The target was an ADP-ribosyl-(dinitrogen reductase) hydrolase from Xanthomonadales, possibly just one domain of it, and the binder was a nanobody of 118 residues. The site combined a helical stretch bearing exposed phenylalanines, neighbouring strands and several loops.

Target sequence: MIIPEPILAKIGTASHGNVSRREVEECFFNNAGRYATDTRPEHRSHGGSPTYWFVAETNHRRLLKIMFVRDGQDIHLKSAYPAAVHVAELFNRKTK

Starting nanobody: EVQLVESGGGLVQAGGSLRLSCAASGSISRFFIMRWYRQAPGKQRELVASIMNSGRTRYVDSVKGRFTISRDNAENTLYLQMNSLKPEDTAVYYCWDLDILEGLRNYWGQGTQVTVSS

The predicted pose of the binder on its target:
Amino acid sequence: MIIPEPILAKIGTASHGNVSRREVEECFFNNAGRYATDTRPEHRSHGGSPTYWFVAETNHRRLLKIMFVRDGQDIHLKSAYPAAVHVAELFNRKTK
Amino acid sequence: EVQLVESGGGLVQAGGSLRLSCAASGSISRFFIMRWYRQAPGKQRELVASIMNSGRTRYVDSVKGRFTISRDNAENTLYLQMNSLKPEDTAVYYCWDLDILEGLRNYWGQGTQVTVSS
Repeated sequence: MIIPEPILAKIGTASHGNVSRREVEECFFNNAGRYATDTRPEHRSHGGSPTYWFVAETNHRRLLKIMFVRDGQDIHLKSAYPAAVHVAELFNRKTK
Repeated sequence: EVQLVESGGGLVQAGGSLRLSCAASGSISRFFIMRWYRQAPGKQRELVASIMNSGRTRYVDSVKGRFTISRDNAENTLYLQMNSLKPEDTAVYYCWDLDILEGLRNYWGQGTQVTVSS
């Protein structure tokens, strides 16, 4: 997993909920193997790849939304921030 | 399509050890996360251990200190070393992976039986 330095700095701010690299990694471990895609045209990455996202807890029961893209044989984090309850519900509906 | 084949299961007495293998039909360097799950009769499938492509690992509490997950990219194989086995470890063990090359697909093995007698 690749977290670009600008992304790491952004998610670590108070306005994005003080999310650490460790918390993002915990969410990937804690995810039950379900991933949603963002199908909105304005949210496609450069080069046309879809953004993937999921909602999972950290090891301290903090609920996060994680957004990433595929790049070769790895993933690149795009964003991470605290998930509202309705975002978690949307995730569950989209990944059934 | 990636195929996963588990092996190394069997019957073992409590306190014994087994090493499970999961051979992939292709290079495992493409897998972002690999995991072992298990399913005991009448129970839901549960996570046992995970390993990321970074080499970082995670275990459920019931197996910590007894089980070790590892991967060998040269052999295209995932391993689970199981020590100090208990009757409650009796289950079908499945390997699972997350392949990021073809749209973030996951694949399951067919399972290998582990039976721990008292």

Residues are numbered sequentially along each chain, not by an antibody scheme, and substitutions always refer to the binder. Every structure and every change in binding described here was predicted, not measured. Each candidate was made from, and compared with, the best design so far, called the parent sequence.

Given Phe32→Met + Arg35→Val + Ile100→Asn, the nanobody was predicted to bind far worse, and no reliable complex emerged. In the parent, CDR1's Phe32 rested against target Met1, Phe28 and Ile75, while Arg35 hydrogen-bonded to the target backbone at Phe28, Phe29 and Asn31. Ile100, in CDR3, lay against target Gln73 and Asp74. Valine cannot replace arginine's hydrogen bonds, but the three effects could not be separated.

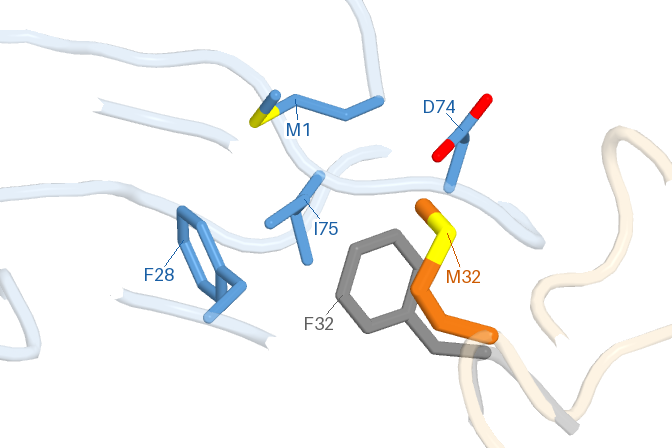
Phe32→Met, overlaid on the parent's pose, near target Met1, Phe28, Asp74 and Ile75, with the old side chain gray, the new one orange and the target blue. Only one of the repeated predictions is pictured each time, with dashes for its possible hydrogen bonds; a bond that most other predictions lack is treated as absent in the text.

Versus the parent sequence, the Arg30→Lys variant was predicted to be the weaker binder. Arg30 had only grazed target Gln73, and lysine kept its charge, yet the complex could no longer be placed with confidence. So slight a contact did not explain the loss.

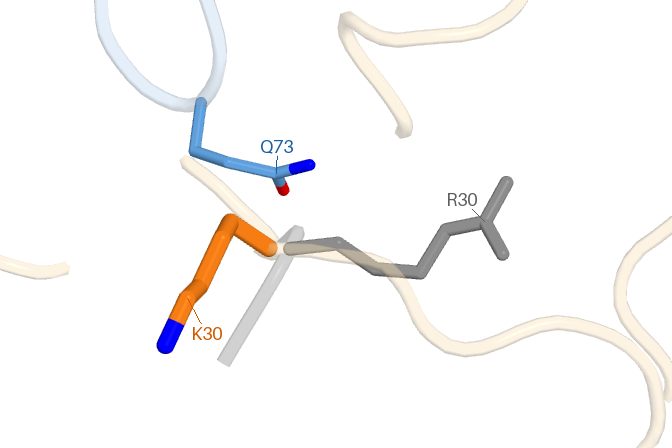
Arg30→Lys beside target Gln73.

In the Ser54→Leu + Leu101→Ile + Gly103→Arg variant, the modelled interaction was greatly weakened, leaving the pose uncertain. Ser54 had no lasting contact, Leu101 leaned on target Gln73, and Gly103 skimmed target Tyr52 and Arg70. An arginine at 103 might have crowded the loop or repelled that target arginine.

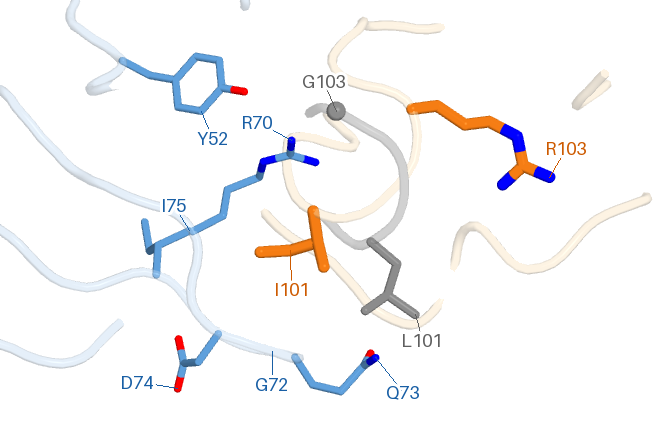
Leu101→Ile and Gly103→Arg near target Tyr52, Arg70 and Gln73.

The Phe32→Leu + Met52→Val + Arg58→Ser variant was computed to bind much less strongly, and its position was unresolved. Met52 and Arg58, both in CDR2, had covered target Phe29, with Arg58 also hydrogen-bonding to target Asn30. All three replacements were smaller, so they plausibly left the target's two phenylalanines poorly covered.

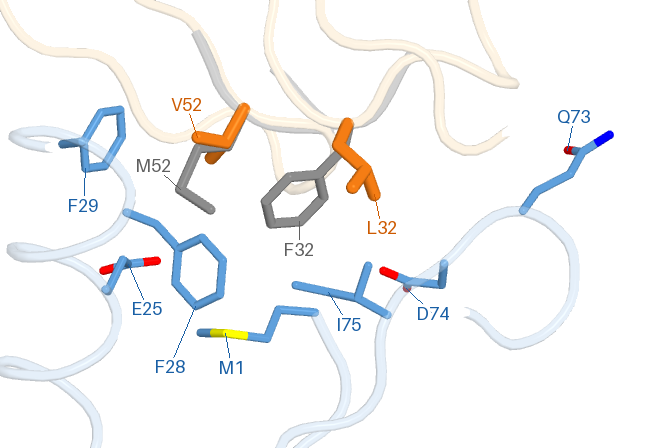
Phe32→Leu and Met52→Val, overlaid on the parent's pose, near target Met1, Glu25, Phe28 and Phe29.

With Ser54→Ala alone, the nanobody was expected to bind far worse, again without a dependable pose. Since Ser54 made no persistent target contact, the interface offered no explanation. Its hydroxyl may have helped shape CDR2, and its removal could also have hurt the earlier Ser54→Leu combination.

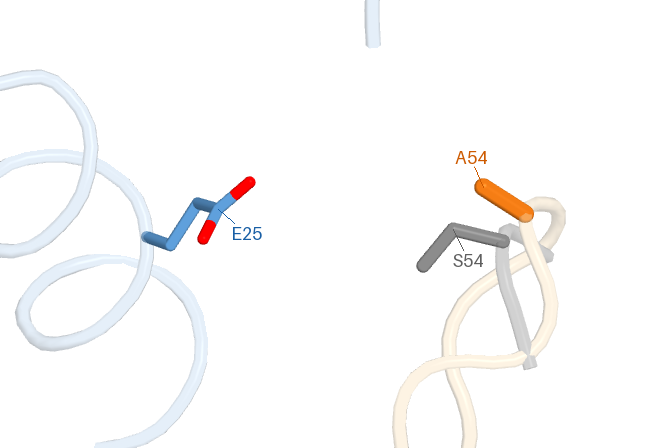
Ser54→Ala with target Glu25.

Against the parent, Phe32→Ser + Ile33→Phe + Ser54→Lys was modelled as a much weaker binder, with no trustworthy pose. Serine removed the ring beside target Phe28, and phenylalanine added bulk where Ile33 had touched that same residue. The loss of Ser54 might have sufficed by itself.

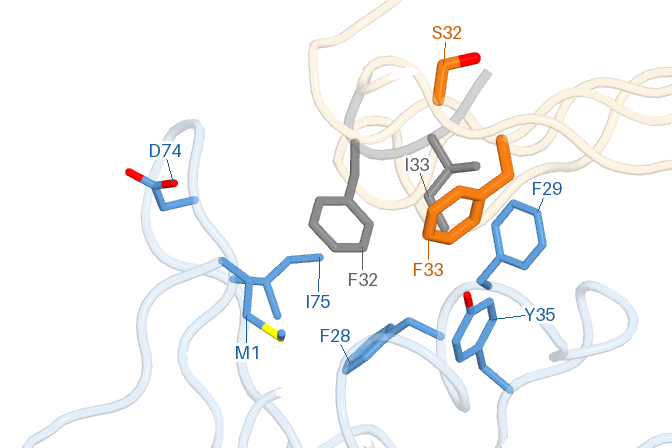
Ile33→Phe and Phe32→Ser near target Met1, Phe28, Phe29 and Ile75.

In the Leu101→Ala variant, the predicted interaction was strengthened. The leucine's contact with target Gln73 disappeared, but the backbone at 101 now hydrogen-bonded to target Arg70, and binder Asn106 gained a hydrogen bond to the backbone of target Gly33. The smaller side chain seemingly let CDR3 settle closer. This candidate became the parent sequence.

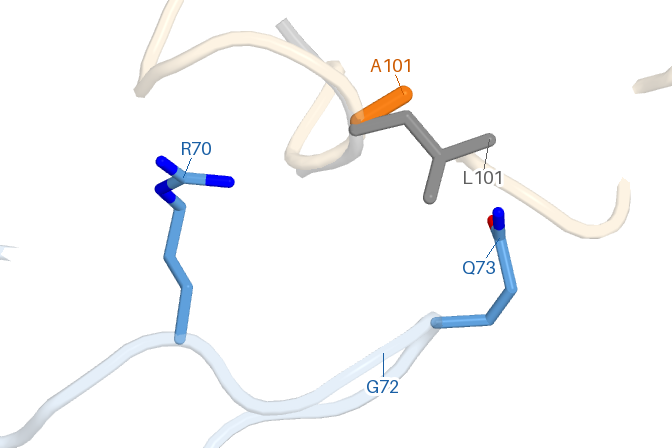
Leu101→Ala beside target Arg70, Gly72 and Gln73.

The Leu98→His variant was expected to bind much less strongly. Leu98 had sat against the ring of target Tyr35, and with histidine no convincing complex formed. This single substitution suggested that a flat, polar ring was a poor replacement for leucine's nonpolar branches here.

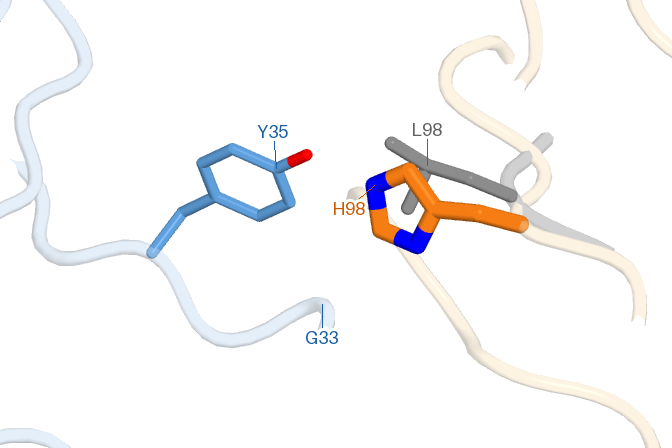
Leu98→His near target Gly33 and Tyr35.

Given Thr57→Arg + Arg58→Gln + Asn106→Gln, the nanobody was predicted to bind better. Gln58 kept the arginine's contact with target Phe29 and its hydrogen bonds to target Asn30 and Asn59, so those bonds needed no charge. The longer Gln106 kept the bond to target Gly33 and also nestled against it, while binder Trp96 lost its contact there. Position 57 stayed marginal, and binder Arg56 now lay near the like charge of target Arg22. No one substitution could be credited, and all three were carried forward.

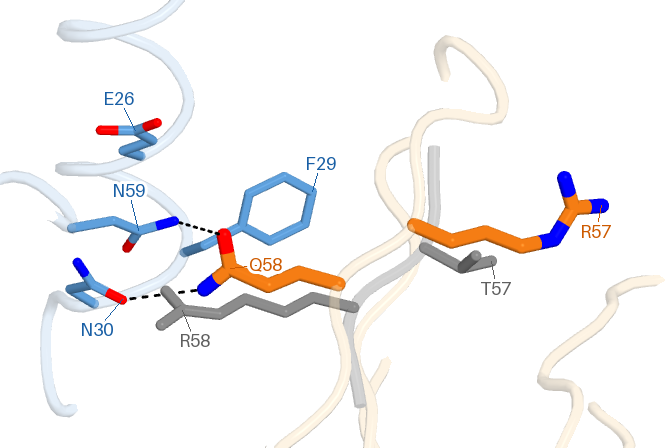
Arg58→Gln and Thr57→Arg near target Glu26, Phe29, Asn30 and Asn59.

Versus this new parent, Ser29→Gly + Ile33→Leu + Arg57→Asn was expected to be the stronger binder. Leu33 met target Phe29 where isoleucine had met Phe28, and binder Ile100 gained side-chain contact with target Arg70. Gly29 gave up a faint contact with target Gln73, and Asn57 remained at the fringe. Leucine's different branching may have fitted better, though its effect was not isolated. This became the parent sequence.

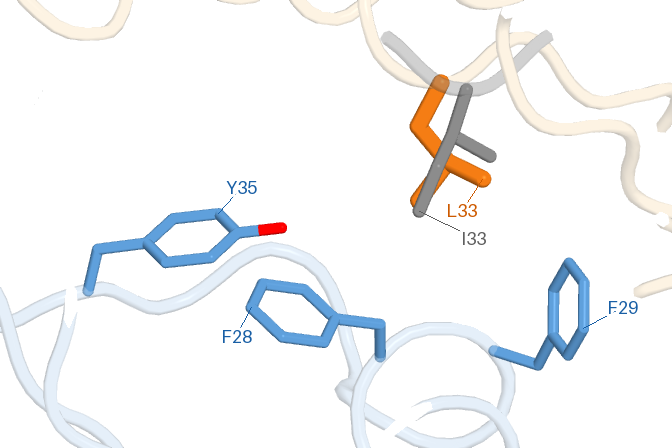
Ile33→Leu among target Phe28, Phe29 and Tyr35.

In the Phe32→Leu + Met52→Phe + Arg56→His variant, the computed interaction was greatly weakened and the pose became unreliable. Flexible Met52 had spanned target Glu25, Phe28 and Phe29, a space that a rigid ring might not fit. Histidine was unlikely to keep Arg56's salt bridge to target Glu25, and the ring at 32 was again missing.

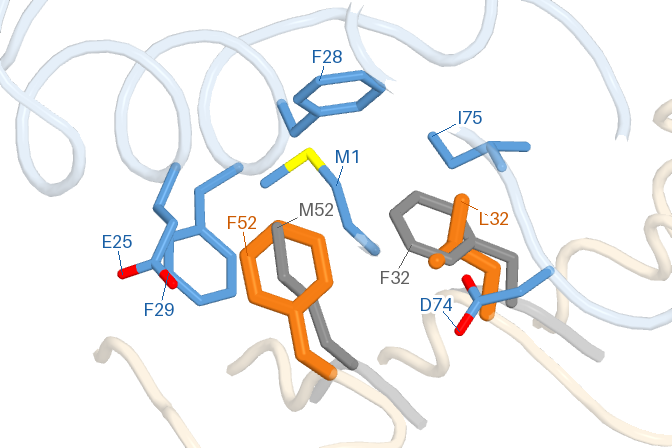
Met52→Phe and Phe32→Leu near target Glu25, Phe28, Phe29 and Ile75.

The Arg56→Ser + Ile100→Val + Gln106→Asn variant was predicted to bind about as strongly as the parent, which was retained. Ser56 exchanged the salt bridge and the nearby like charge for hydrogen bonds to target Arg22 and Glu25, and the backbone of binder Asn57 also bonded to Arg22. Val100 preserved isoleucine's contacts and added target Gln73, whereas Asn106 scarcely reached target Gly33. Gains and losses may have cancelled.

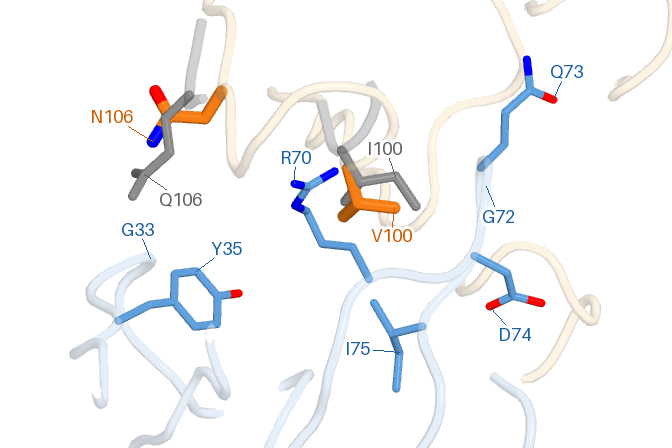
Ile100→Val and Gln106→Asn near target Gly33, Arg70, Gln73 and Asp74.

With Arg35→Ile + Leu98→Arg + Leu104→Gln, the nanobody was expected to bind far worse, and it could not be positioned reliably. Leu104 had lain among target Tyr35, Tyr52, Phe68 and Arg70. The candidate put polar groups in place of two leucines facing aromatic rings and removed Arg35's hydrogen bonds, any of which could have been costly.

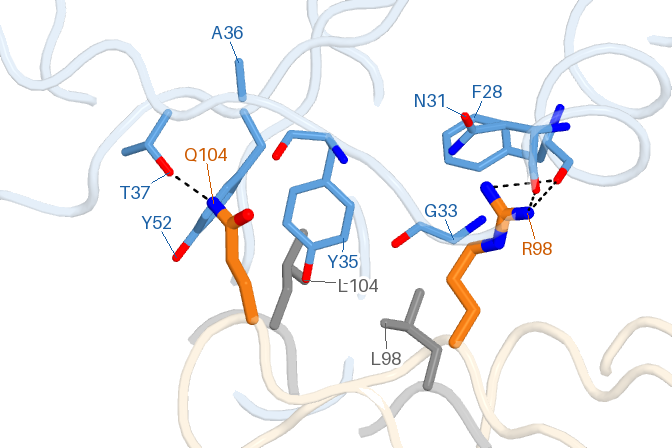
Leu104→Gln and Leu98→Arg near target Phe28, Tyr35 and Tyr52.

Compared with the parent, Arg56→Lys + Asn57→Leu + Gln106→Tyr was computed to be a much weaker binder. Lys56 kept the salt bridge to target Glu25, and Leu57 only brushed target Phe29. Tyr106 lost the hydrogen bond to target Gly33, which binder Trp96 touched again, and binder Arg30 no longer lay against target Gln73. Asn106 had also lost that bond without a net penalty, so the contacts explained the large drop only in part.

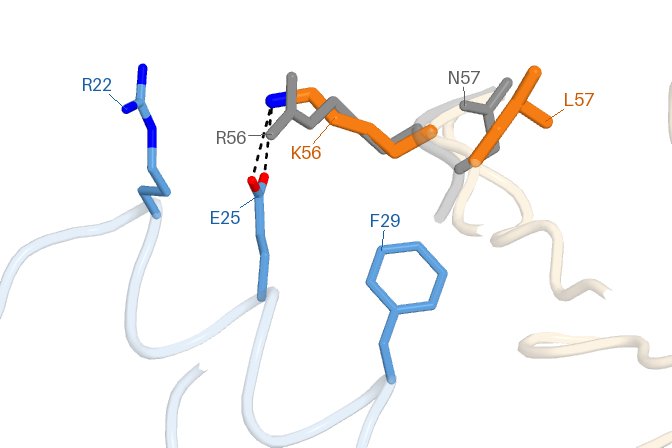
Arg56→Lys and Asn57→Leu near target Arg22, Glu25 and Phe29.

In the Arg30→Phe + Leu98→Gly + Leu104→Ile variant, the modelled interaction was greatly weakened. Phe30 lost the hydrogen bond that Arg30 made to target Gln73 in this parent, and Gly98 left target Tyr35. Ile104 touched target Tyr35 and Ala36 but no longer Tyr52, Phe68 or Arg70. Binder Gln58 also lost its hydrogen bonds, suggesting a wider shift that a new salt bridge from binder Asp99 to target Arg70 did not offset.

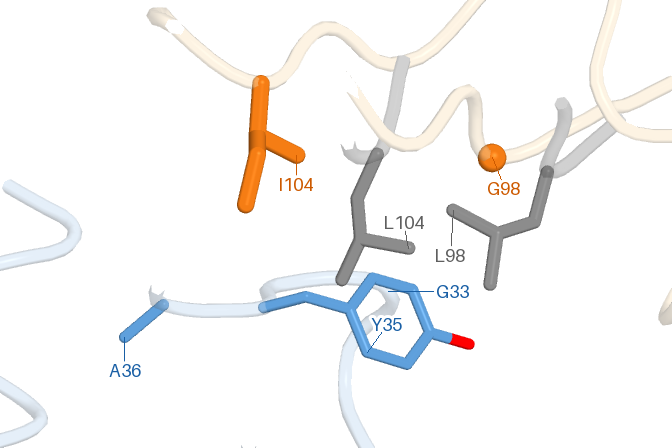
Leu104→Ile and Leu98→Gly, with the parent overlaid on the new pose, near target Gly33, Tyr35 and Ala36.

The Asn57→Arg variant was predicted to bind less strongly. Both residues made only glancing contact with target Phe29, so direct contacts gave no reason. Extra positive charge next to binder Arg56 and target Arg22 was a possible cause. This reversal suggested that Asn57 had contributed to the earlier gain.

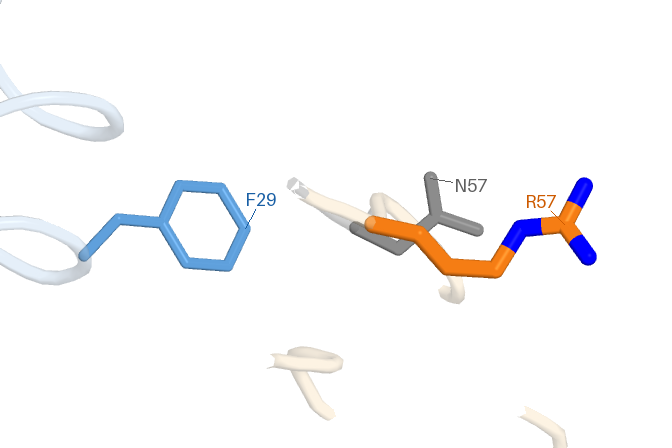
Asn57→Arg beside target Phe29.

Given Phe32→Tyr + Arg35→Phe + Leu98→Ile, the nanobody was predicted to bind far worse, with no credible pose. Tyrosine brought a hydroxyl toward the nonpolar patch of target Met1, Phe28 and Ile75, and isoleucine changed the shape facing target Tyr35. Phenylalanine could not supply Arg35's hydrogen bonds, though the blame could not be apportioned.

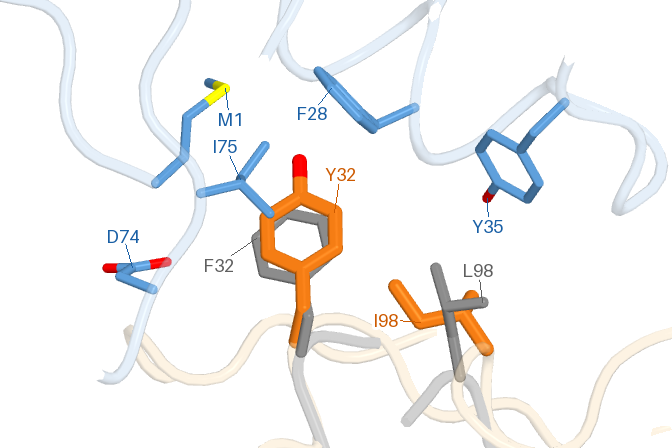
Phe32→Tyr and Leu98→Ile, overlaid on the parent's pose, near target Met1, Phe28, Tyr35 and Ile75.

The best design overall carried Ser29→Gly + Ile33→Leu + Thr57→Asn + Arg58→Gln + Leu101→Ala + Asn106→Gln. It was predicted to bind far better than the starting nanobody, through a confidently modelled interface.

Final nanobody: EVQLVESGGGLVQAGGSLRLSCAASGSIGRFFLMRWYRQAPGKQRELVASIMNSGRNQYVDSVKGRFTISRDNAENTLYLQMNSLKPEDTAVYYCWDLDIAEGLRQYWGQGTQVTVSS

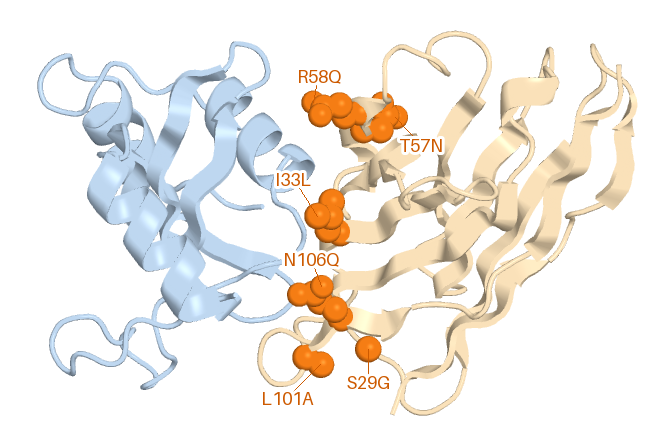
The final complex, with the target pale blue, the binder pale orange and the side chains that differ from the start as orange spheres.

The predictions favored nonpolar cover for the target's aromatic residues: binder Phe32, Leu33 and Met52 around target Phe28 and Phe29, and binder Leu98 and Leu104 against target Tyr35 and its neighbours. They also favored well-placed hydrogen bonds, from binder Arg35 and Gln106 to the target backbone, Gln58 to target Asn30 and Asn59, and Arg30 to target Gln73. A small alanine at binder position 101, next to isoleucine or perhaps valine at 100, suited backbone bonding to target Arg70. The salt bridge from binder position 56 appeared replaceable by serine's hydrogen bonds.

The clearest things to avoid in the binder were lysine at 30, alanine at 54, arginine at 57 and histidine at 98, each unfavorable alone. Replacing Phe32, Arg35, Met52 or Leu104 always accompanied large predicted losses, but only in combinations, so the case for keeping each was less certain.